Designing a minibinder against a bacterial nucleotidyltransferase family protein

Target sequence: MGPISHSQVEELRDALQRHSVQYLFIGKTGALLHGFPDTTQDADVFVHKTARNGQAAVNALQELGFELTPQQIAEIRRGKDFVQLKNGPFDVDLVFAPDGIERFEDAWRRGADIDGYPVCSMDDIIASKRASNRAKDRETLPRLRSFRDYLREPGRARHPRLPQLPARDQER

Starting binder: MSETKKKLEEMKKYLEDVLKNSGIDPDSPPGKYLKDMISLIDETLKKYPDDEKQLSTSLQLTTLAYKKFKKYLEARQ

The two are predicted to dock like this:
């Protein structure tokens, strides 16, 4: 199984947007969209935990050709903390409660529109990897911190802010 | 040798020249960013020399990273 391609990340974005899913790219996928030079097997997506948004995510994934089991559909609808999807055109990790980030709305406010992709800030990406404390994440963290420091240097153009979330999707 | 593999090797040589000739401290954050781009290419060529999908993915990623880095270099002038 090879790494996820840029076109597959684009297809995921487009399906999520067509179904009005509130989400942010996170993890190494988010870092790659910021320009971090690495590869990843999975698309990592932080999904706003609401019943309506969970159903929208199910619909978007089914449009992409994911064959979701009834258990997976139920898990996504209720916003189980982590749902790993391996039975589709590419691997997707849905994260409803990433470690190190308390509220989706706060991550959204800190996030950015990077070339049409809604992406968590590098600070939030790093915080979620530090809090997970996996051996693999510990090896990547110094490189991510150096990359964030590079992004903070003067003279770099800023990315646009994300538009405000609709009020009804700001409930807990 | 595939056309994608040639492009990766050319990109690596170019990035090495930038690192060598730019006056950027190799241990600074921008220097480390250049080194990470070079390392991605090296790992790809070593591990997947004939895997066109892996070669193409790494070329796309390093091209994107360098386009962002080039804007940084131009802003410093």
């Amino acid at each position: 199984m090879g790494p996820i391609s840029h076109s597959q990340v684009e297809e995921l974005r487009d399906a999520l947007q067509r179904h009005s899913v509130q989400y942010l790219f996170i993890g190494k996928t988010g870092a790659l969209l910021h320009g971090f030079p690495d590869t990843t097997q999975d698309a990592d997506v932080f999904v706003h935990k609401t019943a309506r948004n969970g159903q929208a995510a199910v619909n978007a994934l089914q449009e992409l050709g994911f064959e979701l089991t009834p258990q997976q559909i139920a898990e996504i609808r209720r916003g189980k903390d982590f749902v790993q999807l391996k039975n589709g055109p590419f691997d997707v990790d849905l994260v409803f409660a990433p470690d190190g980030i308390e509220r989706f709305e706060d991550a959204w406010r800190r996030g950015a529109d990077i070339d049409g992709y809604p992406v968590c800030s590098m600070d939030d990406i790093i915080a979620s990897k530090r809090a997970s404390n996996r051996a693999k994440d510990r090896e990547t963290l110094p490189r991510l911190r150096s990359f964030r420091d590079y992004l903070r240097e003067p003279g770099r153009a800023r990315h646009p802010r994300l538009p405000q979330l609709p009020a009804r999707d700001q409930e807990r | 040798m595939s056309e994608t593999k040639k492009k990766l090797e050319e990109m690596k040589k170019y990035l090495e020249d930038v690192l060598k000739n730019s006056g950027i401290d190799p241990d600074s954050p921008p220097g480390k960013y250049l080194k990470d781009m070079i390392s991605l290419i090296d790992e790809t060529l070593k591990k997947y020399p004939d895997d066109e999908k892996q070669l193409s993915t790494s070329l796309q990623l390093t091209t994107l990273a360098y386009k962002k880095f080039k804007k940084y270099l131009e802003a410093r002038q």

The structures and binding effects described here are computed, so they are plausible estimates rather than measurements.

1. What does K32→E + Y33→W do in the binder's second helix? Predicted binding stays about the same, and the parent sequence, the best design so far, is kept. E32 hydrogen-bonds to target S146, which lysine only grazed. W33 retains tyrosine's hydrogen bond to the target's G35 backbone and its packing against G35, P37, F147 and Y150, and also reaches L151. Meanwhile, binder F69 and Y72 lose contact with Y150, perhaps offsetting the gains.

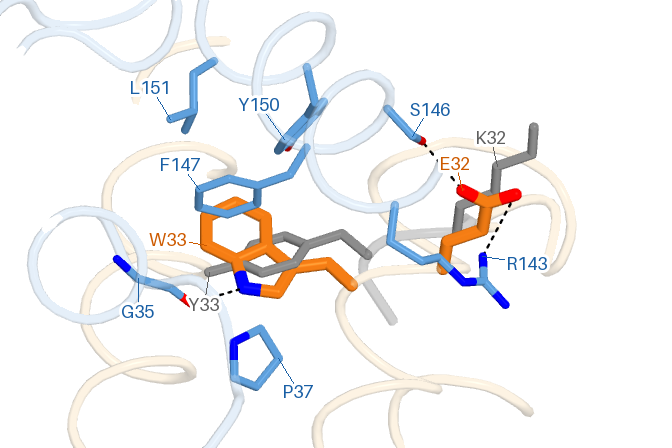
K32→E + Y33→W near target G35, P37, S146, F147 and Y150, with old side chains gray, new ones orange and target residues blue. These views use one predicted model apiece and draw its polar contacts as dashes; the description keeps to bonds found in a majority of the models.

2. How does L64→Y + R76→A in the third helix fare? It is predicted to improve binding and becomes the parent sequence. Binder L64 only brushed target L32, whereas Y64 lies against L33 and G35 and hydrogen-bonds to D115 and the L33 backbone. Position 76 has no lasting target contact before or after. A ring with a polar tip plausibly suits this mixed surface, though neither replacement is tested alone.

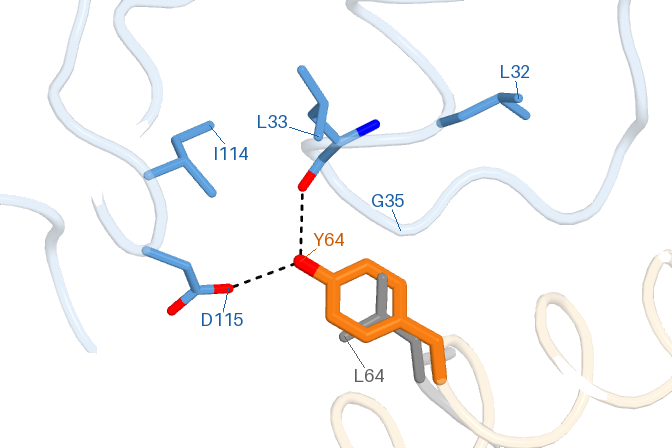
L64→Y beside target L32, L33, G35, I114 and D115.

3. What follows from L40→M + L61→I + K68→R? The design ranks level with the parent sequence, which stays. Binder M40 covers target P37 and D38 as leucine did, and I61 adds D38 to its contacts with L32 and T39. R68 preserves the salt bridge to target D115 and also touches G35. Each replacement conserves greasy character or positive charge, which may explain the tolerance.

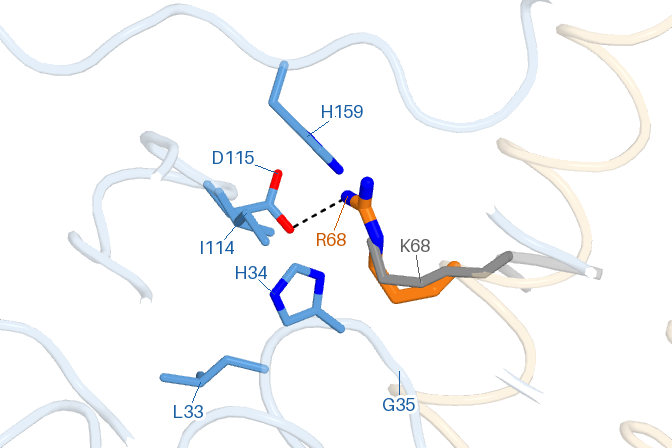
K68→R near target H34, G35 and D115.

4. Where does D36→W + K68→L + Y72→M lead? Computed binding goes down sharply, and the design is dropped. Binder W36 rests on target S146 and F147, giving up the P37 contact and the salt bridge to R143. L68 cannot pair with target D115, and binder Y64 loses its hydrogen bond there too. M72 keeps target Y150 but trades R156 for L151. Losing both salt bridges is a likely cause.

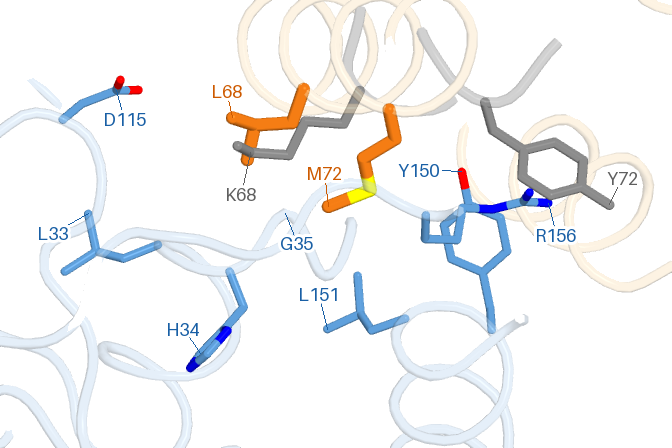
K68→L + Y72→M with target H34, G35, D115, Y150, L151 and R156.

5. What happens with D36→E + L40→D? The result is expected to be a much weaker binder and is discarded. Previously, both binder residues lay against target P37, with D36 paired to R143 and L40 touching D38. The variant cannot be placed reliably on the target, so its contacts are unknown. An aspartate at 40 might repel target D38, while the longer E36 might fit less well.

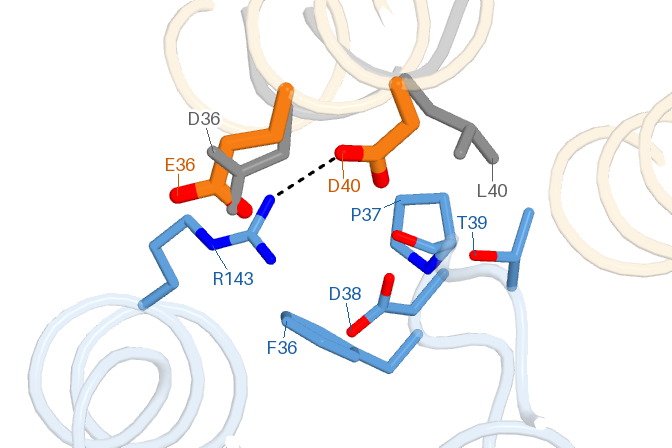
D36→E + L40→D near target P37, D38 and R143.

6. How does K32→P + Y33→W + Q54→L compare with the parent sequence? It ranks lower and is set aside. Binder P32 touches target Y150, W33 repeats its round 1 contacts, and L54 meets P3 as glutamine did. However, binder P29, P30 and L40 lose contact with target D149, Y150 and P37, respectively. Since W33 appeared tolerated earlier, suspicion falls on proline distorting the helix or on the loss of Q54.

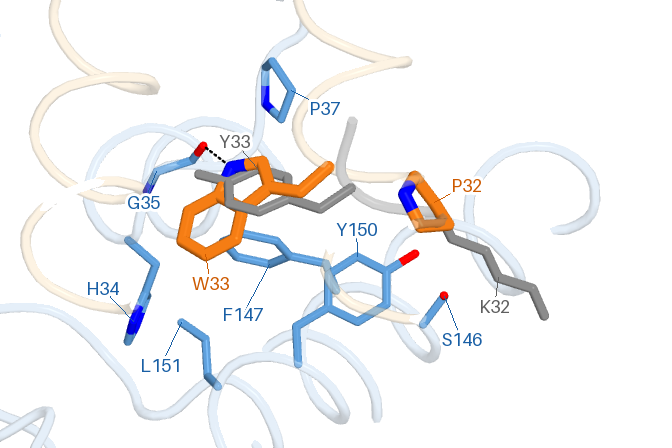
K32→P + Y33→W with target G35, P37, S146, F147 and Y150.

7. What is the effect of K32→L + Y72→W? The pair is predicted to impair binding, so it is not kept. Binder L32 grazes target S146 just as lysine did, and W72 sits against Y150 and R156 just as tyrosine did. These unchanged contacts leave the decline unexplained.

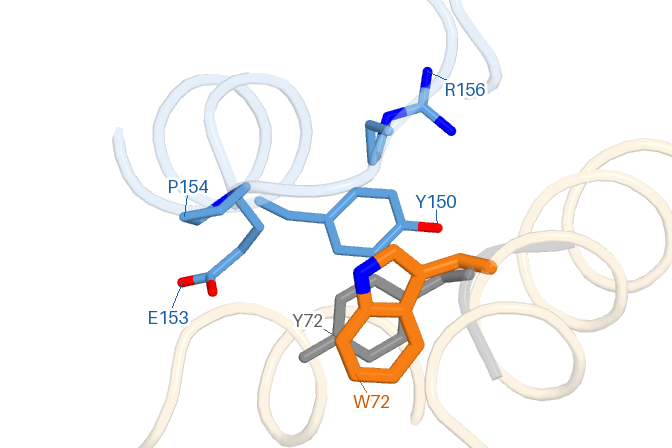
Y72→W beside target Y150, E153, P154 and R156.

8. And P29→R + K32→R? Computed binding hardly moves, and the parent sequence stands. Binder R29 keeps proline's contacts with target D149 and Y150 and adds a salt bridge to E153, while R32 still only skims S146. Binder Y72 gains contacts with target H34 and H159, but D36, Y64 and F69 each lose some packing. An added charge pair evidently need not bring a net gain.

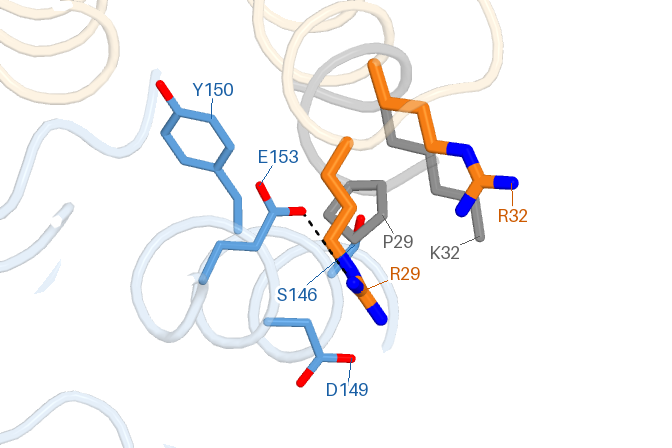
P29→R + K32→R near target S146, D149, Y150 and E153.

9. What comes of K32→E + Q54→K? The design ranks far lower and is rejected. Binder E32 again hydrogen-bonds to target S146, and K54 touches P3 as glutamine did, so the contacts offer no clear cause. Because E32 was part of the neutral round 1, K54 is the likelier liability, although W33 could have masked a cost there.

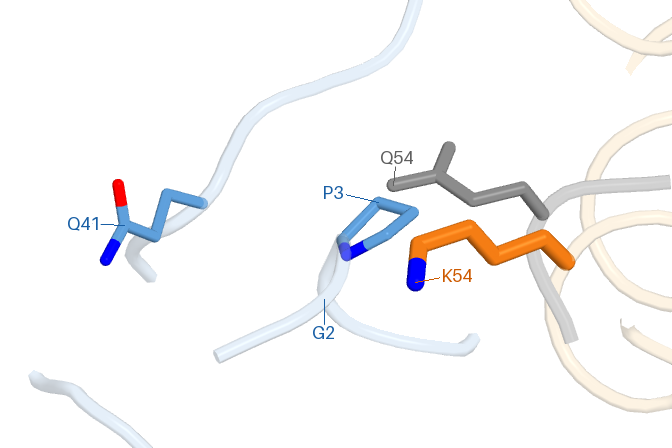
Q54→K beside target G2, P3 and Q41.

10. How does the binder respond to Y33→F + Y64→H? Its computed binding goes down steeply, no dependable bound arrangement emerges, and the parent sequence remains. Binder Y33 had hydrogen-bonded to the target's G35 backbone, and Y64 to D115 and the L33 backbone. Phenylalanine lacks the hydroxyl and histidine has a shorter reach, so both attachments may be compromised at once.

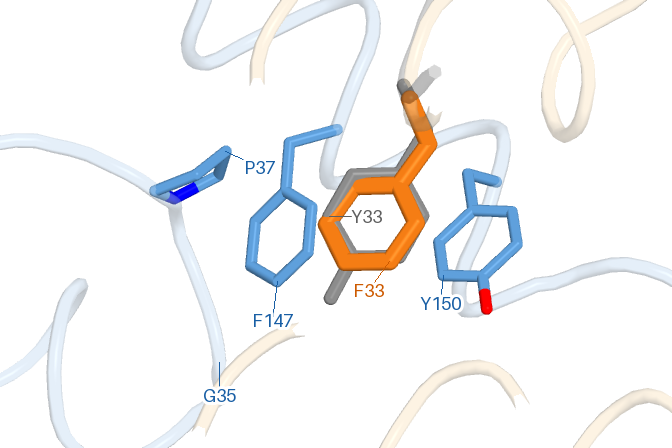
Y33→F with target G35, P37, F147 and Y150.

11. What does P29→A + Y33→D + L61→I bring? This is expected to be a weaker binder and goes no further. Binder A29 keeps target Y150 but loses D149. D33 still touches target F147 and Y150, but gives up P37 and both the packing and hydrogen bond at G35. I61, seemingly tolerated in round 3, adds target P37 and D38. A small acid is probably a poor substitute for a ring in the largely nonpolar site around binder position 33.

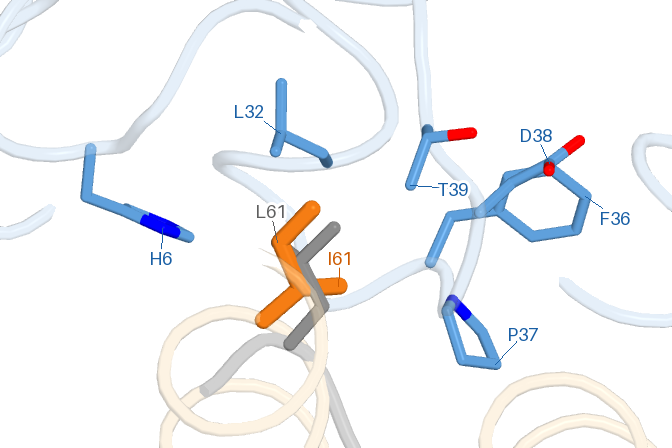
L61→I near target L32, P37, D38 and T39.

12. What about M37→L alone? It is predicted to impair binding severely, so methionine stays. Either binder side chain contacts target P37. Elsewhere, binder P29 loses target D149, and Y64 exchanges G35 for H6. These modest shifts hardly account for the drop, but branched leucine may fit less comfortably than flexible methionine.

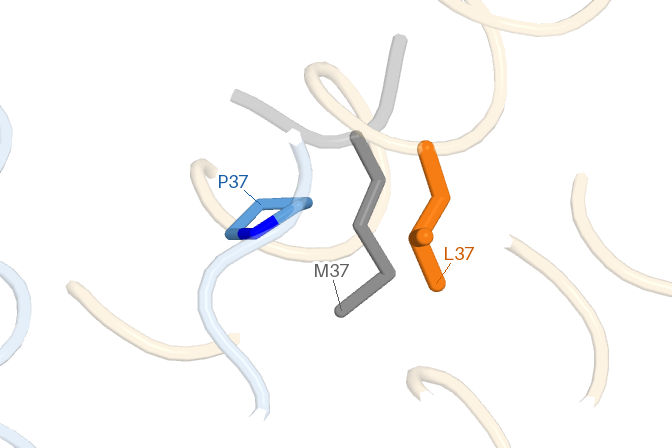
M37→L beside target P37.

13. How does L40→K + K71→Y + Y72→L turn out? It ranks far below the parent sequence and is abandoned. Binder K40 forms a salt bridge with target D38, but leaves P37 and approaches the like-charged R143. Position 71 makes no persistent target contact either way, and L72 keeps Y150 while exchanging R156 for L151 and A157. Together with rounds 3 and 5, this suggests that position 40 prefers a nonpolar side chain to either charge.

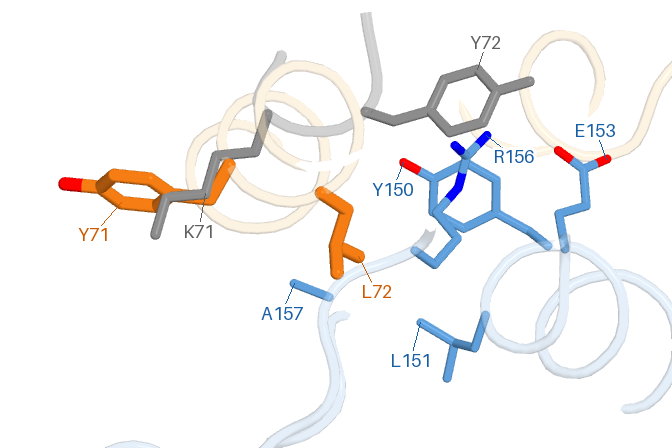
K71→Y + Y72→L near target Y150, L151, R156 and A157.

14. What results from T57→V + Q60→E + L61→S? Computed binding goes up greatly, making this the parent sequence. Binder T57 touched only target P3, while V57 also covers I4, S5 and T39. E60 packs against target H6 and hydrogen-bonds to its backbone, where Q60 had no stable contact. S61 trades packing on target L32 and T39 for a hydrogen bond to the D38 backbone, and binder Q54 gains one to T39. A smaller residue at 61 may let the helix settle closer, but the three contributions cannot be separated.

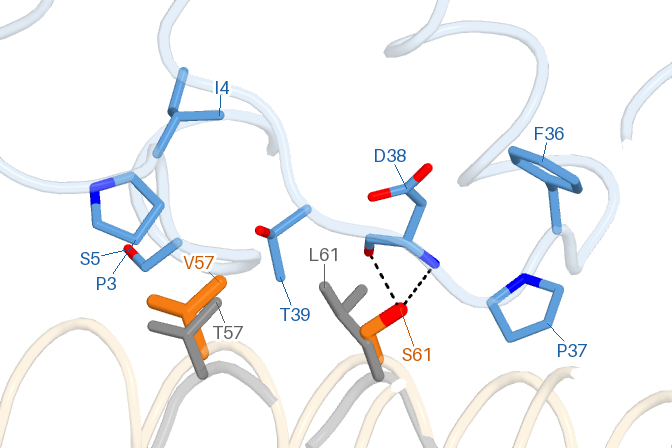
T57→V + L61→S with target P3, I4, S5, D38 and T39.

15. What does L73→E do? The design is expected to be a stronger binder, and the replacement is kept. Binder L73 had no consistent target contact, whereas E73 packs against Y150, hydrogen-bonds to it and forms a salt bridge with R156. Binder Y72 also gains target A157, H159 and a hydrogen bond to the H34 backbone, though K53 loses its hydrogen bond to P3. The acid seems to complement both the tyrosine and the arginine.

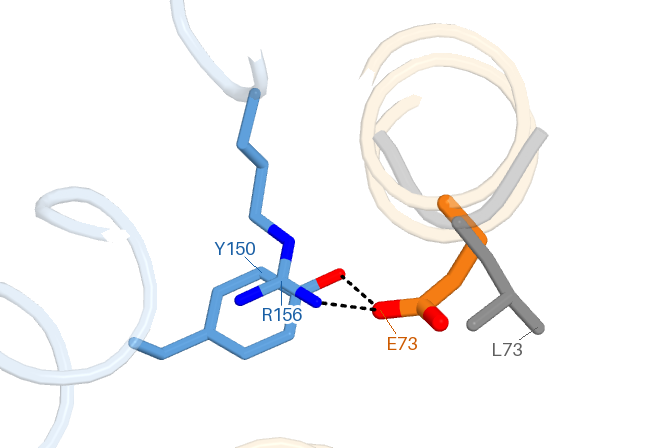
L73→E beside target Y150 and R156.

The best design carries T57→V + Q60→E + L61→S + L64→Y + L73→E + R76→A. It ranks far higher than the starting binder and has a confidently predicted interface.

Final binder: MSETKKKLEEMKKYLEDVLKNSGIDPDSPPGKYLKDMISLIDETLKKYPDDEKQLSVSLESTTYAYKKFKKYEEAAQ

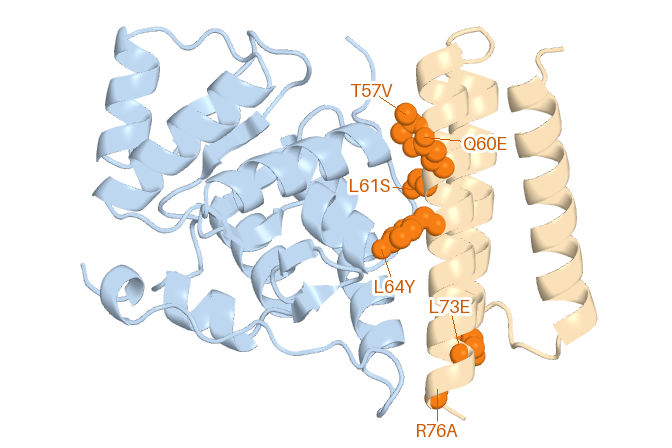
The final complex, with the target pale blue, the binder pale orange and side chains that differ from the start shown as orange spheres.

What does this target want from a binder? On the second helix, the predictions favor a hydrogen-bonding aromatic at 33 against target G35, P37, F147 and Y150, methionine at 37 and a nonpolar residue at 40 against P37, and aspartate at 36 facing R143.

On the third helix, they favor Q54, V57, E60 and a small polar S61 together, along the target's P3 to H6 stretch and D38 and T39. Binder Y64 and a positive charge at 68 suit target D115, while Y72 and an acidic 73 suit Y150 and R156.

The predictions argue most directly against leucine at 37. With less certainty, since these came in combinations, they discourage charge at 40, proline at 32, losing the salt bridges at 36 and 68, putting phenylalanine or aspartate at 33 or histidine at 64, and replacing Q54 or Y72.